Biochemist: How does a binder grip a surface where acidic and basic side chains lie among aromatic rings, many on loops? That is the problem at this site on the twitching motility protein PilT from Eubacteriales.

The target sequence is: MVKLIMGAAGTGKTKTIIDLVNAAVKEEKGSVVCIAKGDKLKFDISHDARLINVKDYAIDSYPTLLGFVAGLHAGNYDISKVYVDALYKIVDSKDASDAEKFLLDLDAFSAKHSVDFVIALSEESIPATDVMKKYL

The starting minibinder, 87 residues long, is: GKEEEIRRLRQRIAIILAWMRDEARLFPQDLREAYEELIAKGEGNGEARREYEELLDKLYDYYRGIFASLRRRLREAERRLREVLAQ

Predicted complex (target, then binder):
Amino acid sequence: MVKLIMGAAGTGKTKTIIDLVNAAVKEEKGSVVCIAKGDKLKFDISHDARLINVKDYAIDSYPTLLGFVAGLHAGNYDISKVYVDALYKIVDSKDASDAEKFLLDLDAFSAKHSVDFVIALSEESIPATDVMKKYL
Amino acid sequence: GKEEEIRRLRQRIAIILAWMRDEARLFPQDLREAYEELIAKGEGNGEARREYEELLDKLYDYYRGIFASLRRRLREAERRLREVLAQ
Repeated sequence: MVKLIMGAAGTGKTKTIIDLVNAAVKEEKGSVVCIAKGDKLKFDISHDARLINVKDYAIDSYPTLLGFVAGLHAGNYDISKVYVDALYKIVDSKDASDAEKFLLDLDAFSAKHSVDFVIALSEESIPATDVMKKYL
Repeated sequence: GKEEEIRRLRQRIAIILAWMRDEARLFPQDLREAYEELIAKGEGNGEARREYEELLDKLYDYYRGIFASLRRRLREAERRLREVLAQ
């Protein structure tokens, strides 16, 4: 399953991601991963979750992010939940159709491998496209 | 079955060890980046020095915690593997 958290800056999306990750590590039998840009989540995320700073792996596009997630899962099939904070800070492109394609590809991956995704968008409130609304 | 549980536990151990290796590689990188930020702001800048020292403390606490967590996971997985092998 893929779920989006959308909203304007300062609406608590990152706090929501932190709370969800910290709750998930207590409830999940599988591994919990959080992908973000920068170190600001490092000091709030449980040490039982794997925090990936995209800077350390040159993740800066939808193809590299999808490829990274696929590679991570191939190396650890126990991964059950993946959280992505501030997608538009990770990816250089903010083109809506590129984001839609990424979400569709991620949804297919999620169904095939039984991995749940929660994606936060850190941009100002941009009207959700019809594709994006499917994931709200 | 017993054979599948052994395979799963050995894979979990390998994953934990790989994760430890990645964190061991990342720790010195984080320390270096913290120092480089101080240099960019100026070593004589009192505010920048205080920020650096605070970040350094947080980084040491973080990595102490993550390695303690990974060691605990490794020990538990190894203990369980020994139990299954003894059945």

Structural biologist: Two binder helices face the site. Every structure and binding verdict here comes from computation, not measurement. Each design mutates the template, meaning the best binder so far.

Biochemist: Binder Leu38 has no steady target contact, while Tyr62 rests on the target's Lys42, Phe43 and His47. Is L38F/Y62R predicted to bind better, worse or the same?

Structural biologist: Far worse, with no reliable pose. Losing the tyrosine's packing could matter, but so could the bulkier residue at 38.

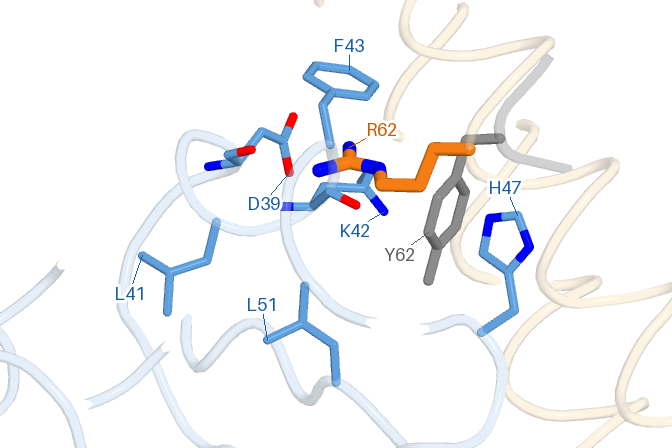
Y62R is overlaid on the template's pose, with the old side chain gray, the new orange, and target residues including Lys42, Phe43 and His47 blue. Only one of the repeated predictions is pictured each time, with dashes for its possible hydrogen bonds; the text counts only contacts that most of the models share.

Biochemist: Binder Glu33 pairs with target Lys55 near Asp39, and Ile66 touches target His47. Does E33Q/I66N preserve, improve or reduce predicted binding?

Structural biologist: It reduces it sharply, leaving the placement uncertain. Removing a salt bridge and making a hydrophobic contact polar may both contribute.

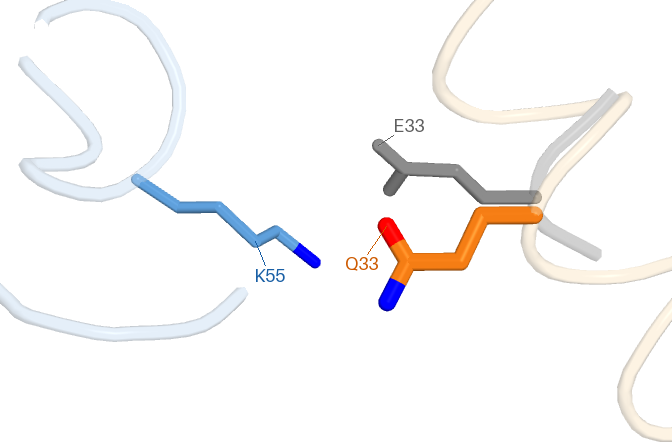
E33Q is overlaid on the template's pose beside target Lys55.

Biochemist: Binder Ile15 lies against target Asn76, and Trp19 against target Ala49 and Arg50. What does I15K/W19L do to predicted affinity?

Structural biologist: It falls steeply, and no convincing complex emerges. Leucine may be a poor substitute for the broad indole, or lysine may fit badly.

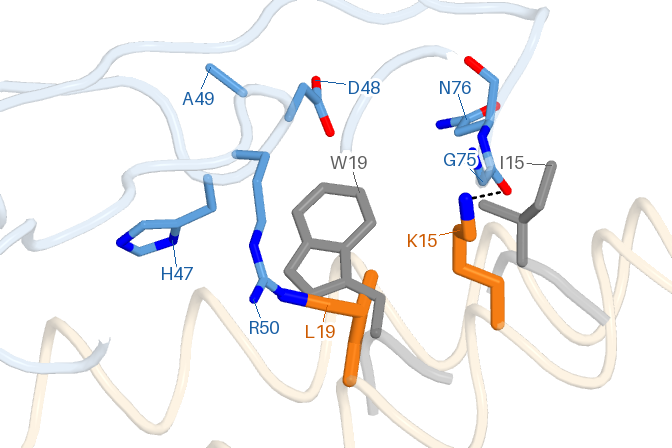
I15K/W19L is shown with target Ala49, Arg50 and Asn76.

Biochemist: Binder Asp22 forms a salt bridge with target Arg50, and Leu59 meets target Phe43. Is D22V/L59T expected to outperform the template?

Structural biologist: No, it underperforms. Val22 only grazes target Arg50 and Tyr57, and Thr59 hardly reaches Phe43, suggesting losses in both charge pairing and hydrophobic packing.

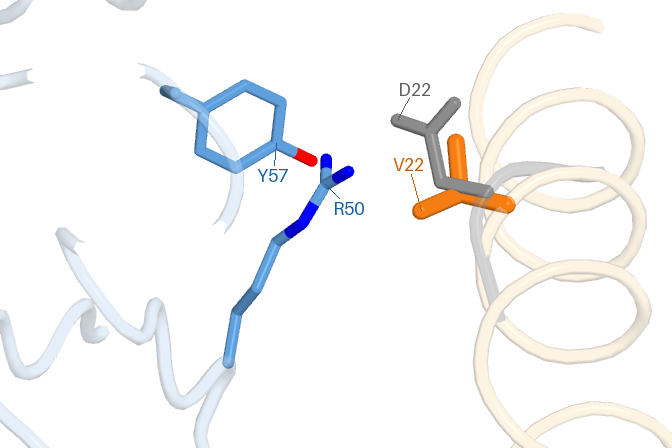
D22V is shown with target Arg50 and Tyr57.

Biochemist: Binder Glu33 pairs with target Lys55, Lys58 leans on target Phe43, and Arg73 holds target Asp48 by side chain and backbone. How does E33D/K58I/R73M compare in predicted binding?

Structural biologist: Far worse, without a dependable pose. Methionine cannot reproduce arginine's polar bonds, though the other mutations may share responsibility.

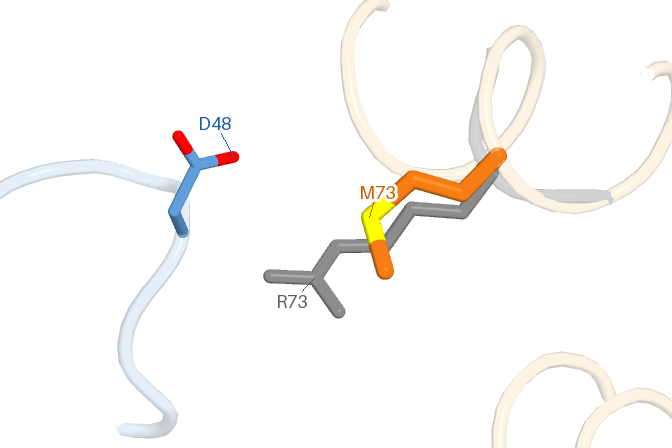
R73M is overlaid on the template's pose beside target Asp48.

Biochemist: Binder Gln11 touches target Tyr77, while Glu78 makes no lasting target contact. Is predicted binding preserved, improved or reduced after Q11H/E78R?

Structural biologist: Improved, so this becomes the template. His11 still meets Tyr77, and Arg78 stays unengaged. Ring packing or altered overall charge might help, but the contacts don't settle it.

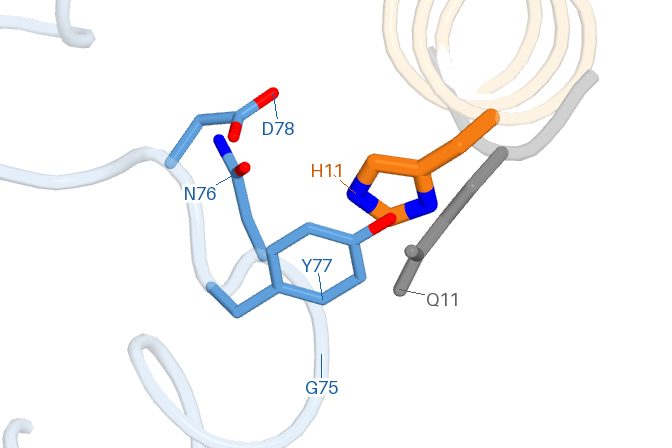
Q11H is shown with target Tyr77 and neighboring residues.

Biochemist: Binder His11 sits on target Tyr77, Trp19 covers target Ala49 and Arg50, and Leu17 has no steady partner. How does predicted affinity respond to H11R/L17R/W19R?

Structural biologist: It drops greatly. Arg11 keeps the Tyr77 contact and Arg17 finds none. Arg19 hydrogen-bonds to Ala49's backbone but lies against Arg50, which probably repels it. The binder shifts, losing hydrogen bonds to target Tyr57, Asp56 and Lys42.

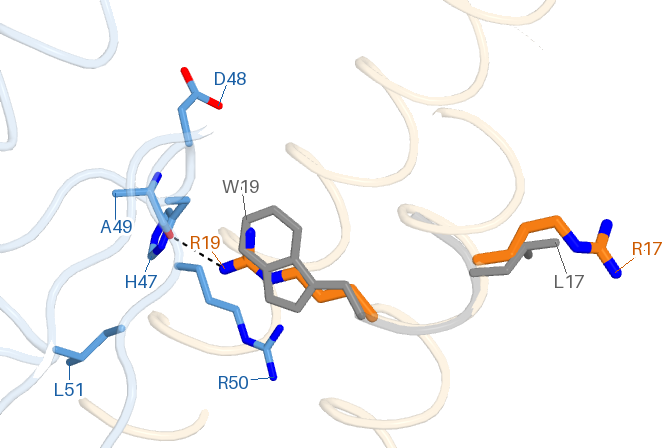
L17R/W19R is shown with target Ala49 and Arg50.

Biochemist: Binder Asp30 pairs with target Lys42 near Asp39, and Glu33 with target Lys55. Is D30A/E33D predicted to beat the template?

Structural biologist: No, it falls far behind, with no clear docking position. Alanine removes one charge partner, and the shorter aspartate may leave the other out of reach.

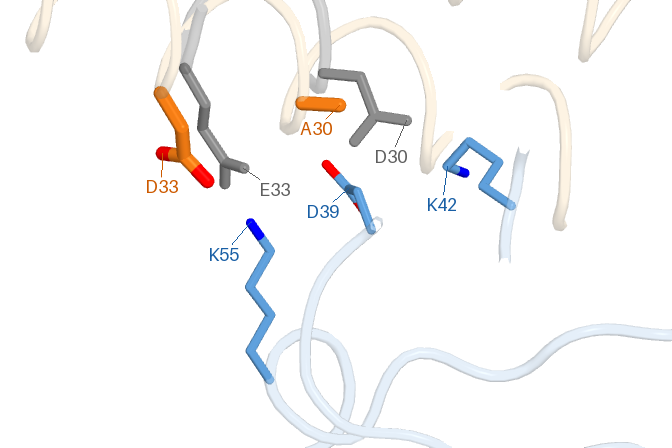
D30A/E33D is overlaid on the template's pose near target Asp39, Lys42 and Lys55.

Biochemist: Binder His11 contacts target Tyr77, and Tyr62 contacts target Lys42, Phe43 and His47. Is H11K/Y62E better, worse or unchanged in modelled binding?

Structural biologist: Much worse, and the pose is unresolved. Trading both rings for flexible, charged chains plausibly sacrifices packing.

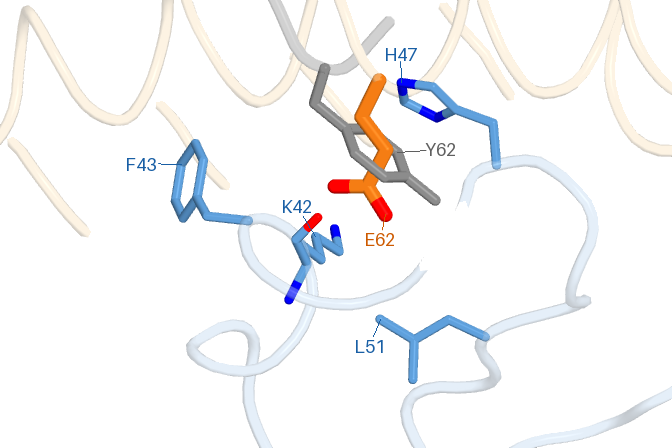
Y62E is shown with target Lys42, Phe43 and His47.

Biochemist: Binder Glu33, Leu55 and Arg73 engage target Lys55, Phe43 and Asp48, respectively. Does E33V/L55F/R73V maintain, strengthen or weaken predicted binding?

Structural biologist: It weakens it severely, leaving no trustworthy pose. The valines cannot form salt bridges and suit helices poorly, which may explain it; phenylalanine's part is unknown.

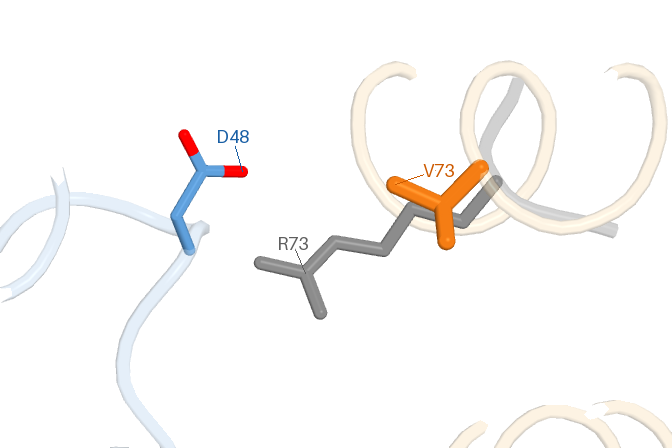
R73V is overlaid on the template's pose beside target Asp48.

Biochemist: Binder Ile15 touches target Asn76, and Ile66 touches target His47. What happens to predicted affinity with I15P/I66V?

Structural biologist: It plunges, and the binder has no settled placement. Proline lacks the backbone hydrogen a helix needs, so I suspect it, though this pair doesn't isolate it.

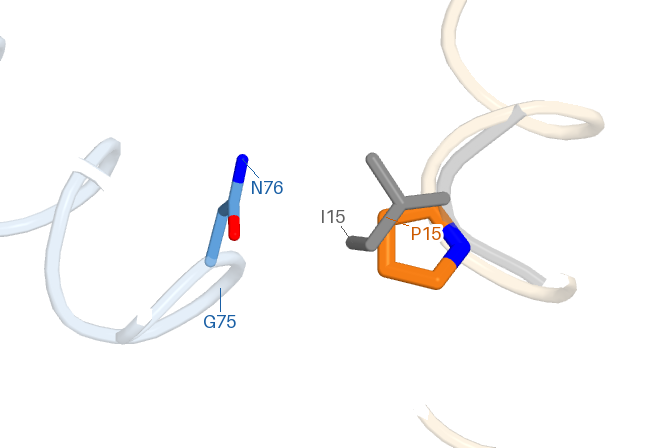
I15P is overlaid on the template's pose near target Gly75 and Asn76.

Biochemist: Binder Tyr62 spans target Lys42, Phe43 and His47, and Tyr63 hydrogen-bonds to that lysine. Should we expect Y62Q/Y63W to outperform the template?

Structural biologist: No, it is predicted to do far worse, with no reliable complex. Glutamine gives up aromatic surface, and tryptophan may be unable to replace the tyrosine's hydrogen bond.

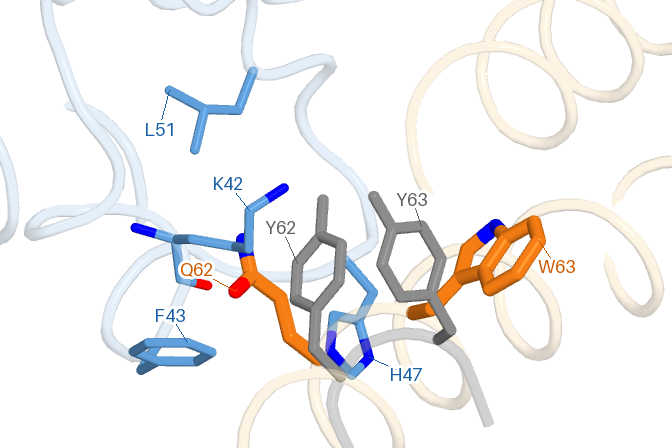
Y62Q/Y63W is overlaid on the template's pose near target Lys42, Phe43 and His47.

Biochemist: Binder Asp22 bonds with target Arg50 and Tyr57, while Leu26 brushes target Asp56. Is predicted binding better, worse or the same for D22M/L26K?

Structural biologist: Far worse. Lys26 gains a salt bridge to Asp56, and binder His11 a hydrogen bond to target Gly75's backbone, but Met22 merely skims Arg50. Binder Gln29 and Glu33 also lose their bonds to target Asp56 and Lys55. The gains apparently cannot cover these losses.

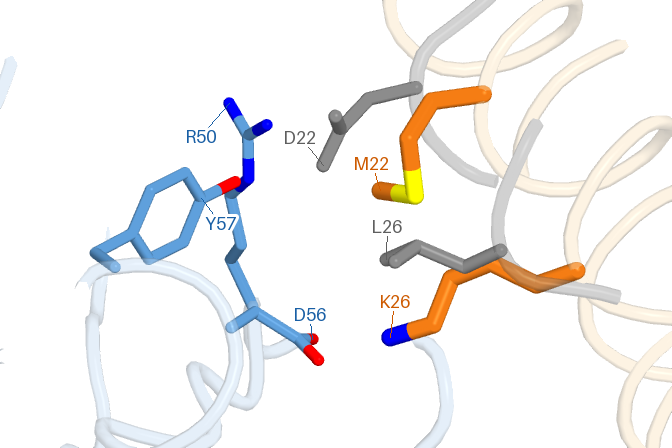
D22M/L26K is shown with target Arg50, Asp56 and Tyr57.

Biochemist: Binder His11 meets target Tyr77, and Ser69 touches target His47 while hydrogen-bonding to Asp48. Is computed binding preserved, improved or reduced by H11R/S69F?

Structural biologist: Greatly reduced, with the pose left uncertain. Phenylalanine removes the hydroxyl and may crowd the target loop; the arginine could also contribute.

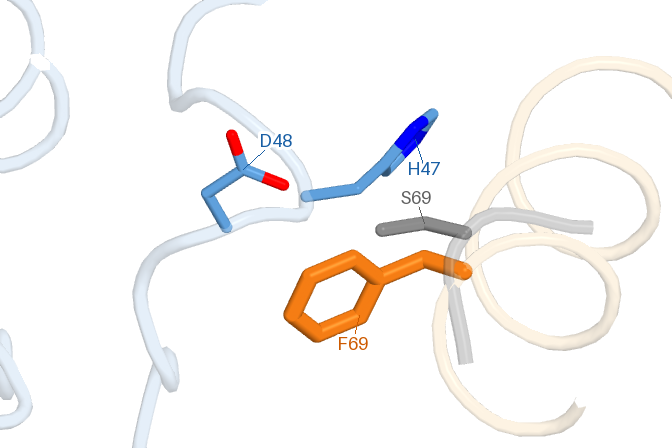
S69F is shown with target His47 and Asp48.

Biochemist: Binder Lys58 and Tyr62 both lie against target Phe43, with the tyrosine also reaching Lys42 and His47. Describe the change in predicted affinity from K58M/Y62W.

Structural biologist: It falls. Both replacements keep those partners, but the pose moves, costing binder Asp22 its bond to target Tyr57 and Arg73 its packing against target Asp48. Perhaps the larger ring displaces the helices.

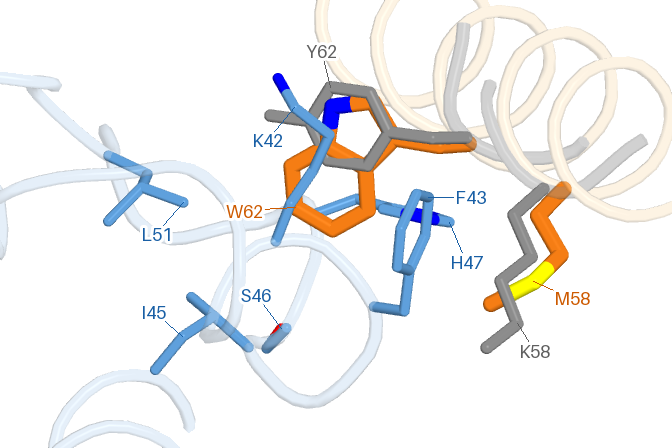
K58M/Y62W is shown with target Lys42, Phe43 and His47.

Biochemist: Binder Ile15 touches target Asn76, Gln29 hydrogen-bonds to target Asp56, and Tyr62 covers target Lys42, Phe43 and His47. Is I15A/Q29E/Y62R predicted to surpass the template?

Structural biologist: Yes, and all three mutations carry forward. Ala15 still meets Asn76. Arg62 lies along Lys42 and Phe43 and hydrogen-bonds to Lys42's backbone. Binder Arg8 now pairs with target Asp78, and His11 reaches target Gly75 and Ala74's backbone, perhaps because alanine allows a closer approach. Binder Asp30 also escapes target Asp39's like charge.

These gains seem to outweigh placing Glu29 near acidic Asp56 and losing binder Tyr63's hydrogen bond and Arg73's packing. Y62R fares badly alongside L38F, so the accompanying mutations matter, and none earns sole credit.

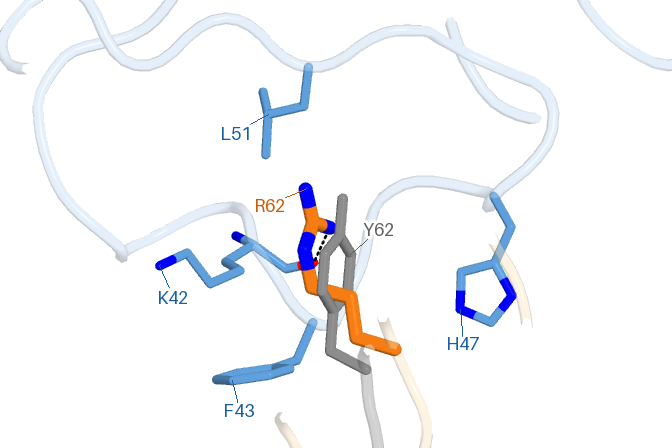
Y62R is shown with target Lys42, Phe43 and His47.

Biochemist: Binder Ala15 rests on target Asn76, and Arg73 bonds to target Asp48's backbone. Where does A15T/R73H stand in predicted binding?

Structural biologist: Far below the template. Thr15 only brushes target Gly75 and Asn76, His73 scarcely reaches Asp48, and binder Asp30 again approaches target Asp39. Branched threonine may fit poorly, and histidine is probably too short.

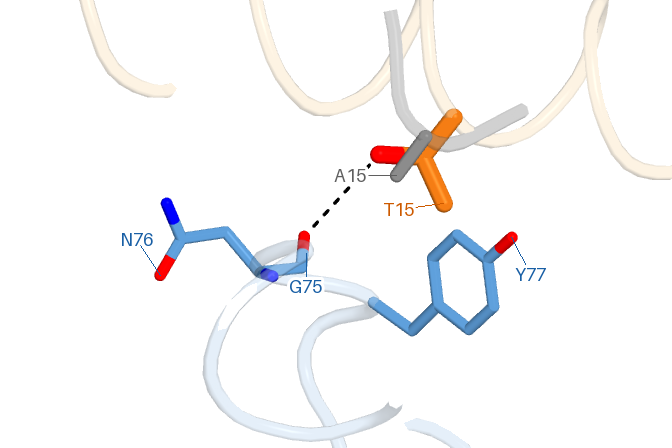
A15T is shown with target Gly75, Asn76 and Tyr77.

Biochemist: Binder Glu37 has no stable target contact, and Ile66 meets target His47. Does E37D/I66V preserve, improve or reduce predicted binding?

Structural biologist: It improves it, giving a new template. Val66 keeps the His47 contact and Asp37 makes none, so the contacts don't explain the gain. It does support suspecting proline in I15P/I66V.

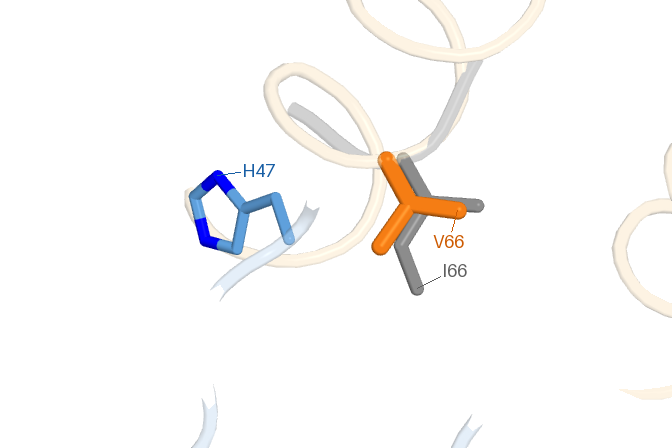
I66V is shown with target His47.

Biochemist: Binder His11 bonds to target Ala74's backbone and lies along Gly75 to Tyr77. Leu55 touches target Phe43, and Ser69 bonds to target Asp48. How does H11F/L55N/S69Y affect predicted affinity?

Structural biologist: It falls sharply, with no credible pose. Phenylalanine cannot make histidine's hydrogen bond, asparagine is less hydrophobic than leucine, and tyrosine is much larger than serine; any could be responsible.

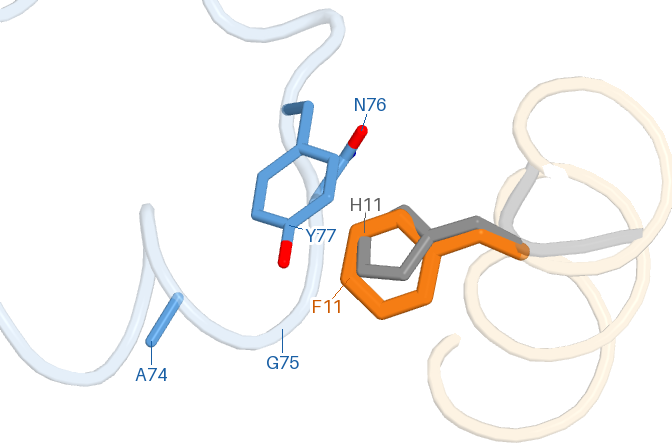
H11F is overlaid on the template's pose near target Ala74 to Tyr77.

Biochemist: Which design is best overall?

Structural biologist: The one carrying Q11H/I15A/Q29E/E37D/Y62R/I66V/E78R. Its interface is confidently modelled, and its predicted binding is far better than the starting design's.

Its sequence is: GKEEEIRRLRHRIAAILAWMRDEARLFPEDLREAYEDLIAKGEGNGEARREYEELLDKLYDRYRGVFASLRRRLREARRRLREVLAQ

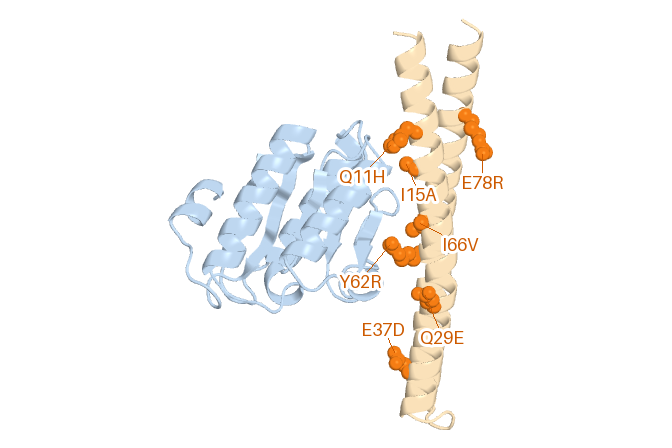
The final complex shows the target in pale blue and the binder in pale orange, with side chains that differ from the start as orange spheres.

Biochemist: So what does this target want from a binder?

Structural biologist: On the first helix, the predictions favor histidine at 11 and a small alanine at 15 against target Ala74 to Tyr77, with binder Arg12 pairing with target Asp78. They favor tryptophan at 19 over target Ala49 and Arg50, and acidic residues at 22 and 30 for target Arg50 and Lys42.

On the second helix, they favor the aliphatic surfaces of Leu55, Lys58 and Leu59 around target Phe43, joined in this combination by Arg62. A modest hydrophobic residue at 66 suits target His47, while binder Ser69, Arg72 and Arg73 supply hydrogen bonds and positive charge for target Asp48.

Because the mutations come in groups, each preference is an inference. Still, the predictions argue against proline within the first helix, positive charge at 19, large rings at 69, and stripping away the polar partners of target Asp48 and Arg50.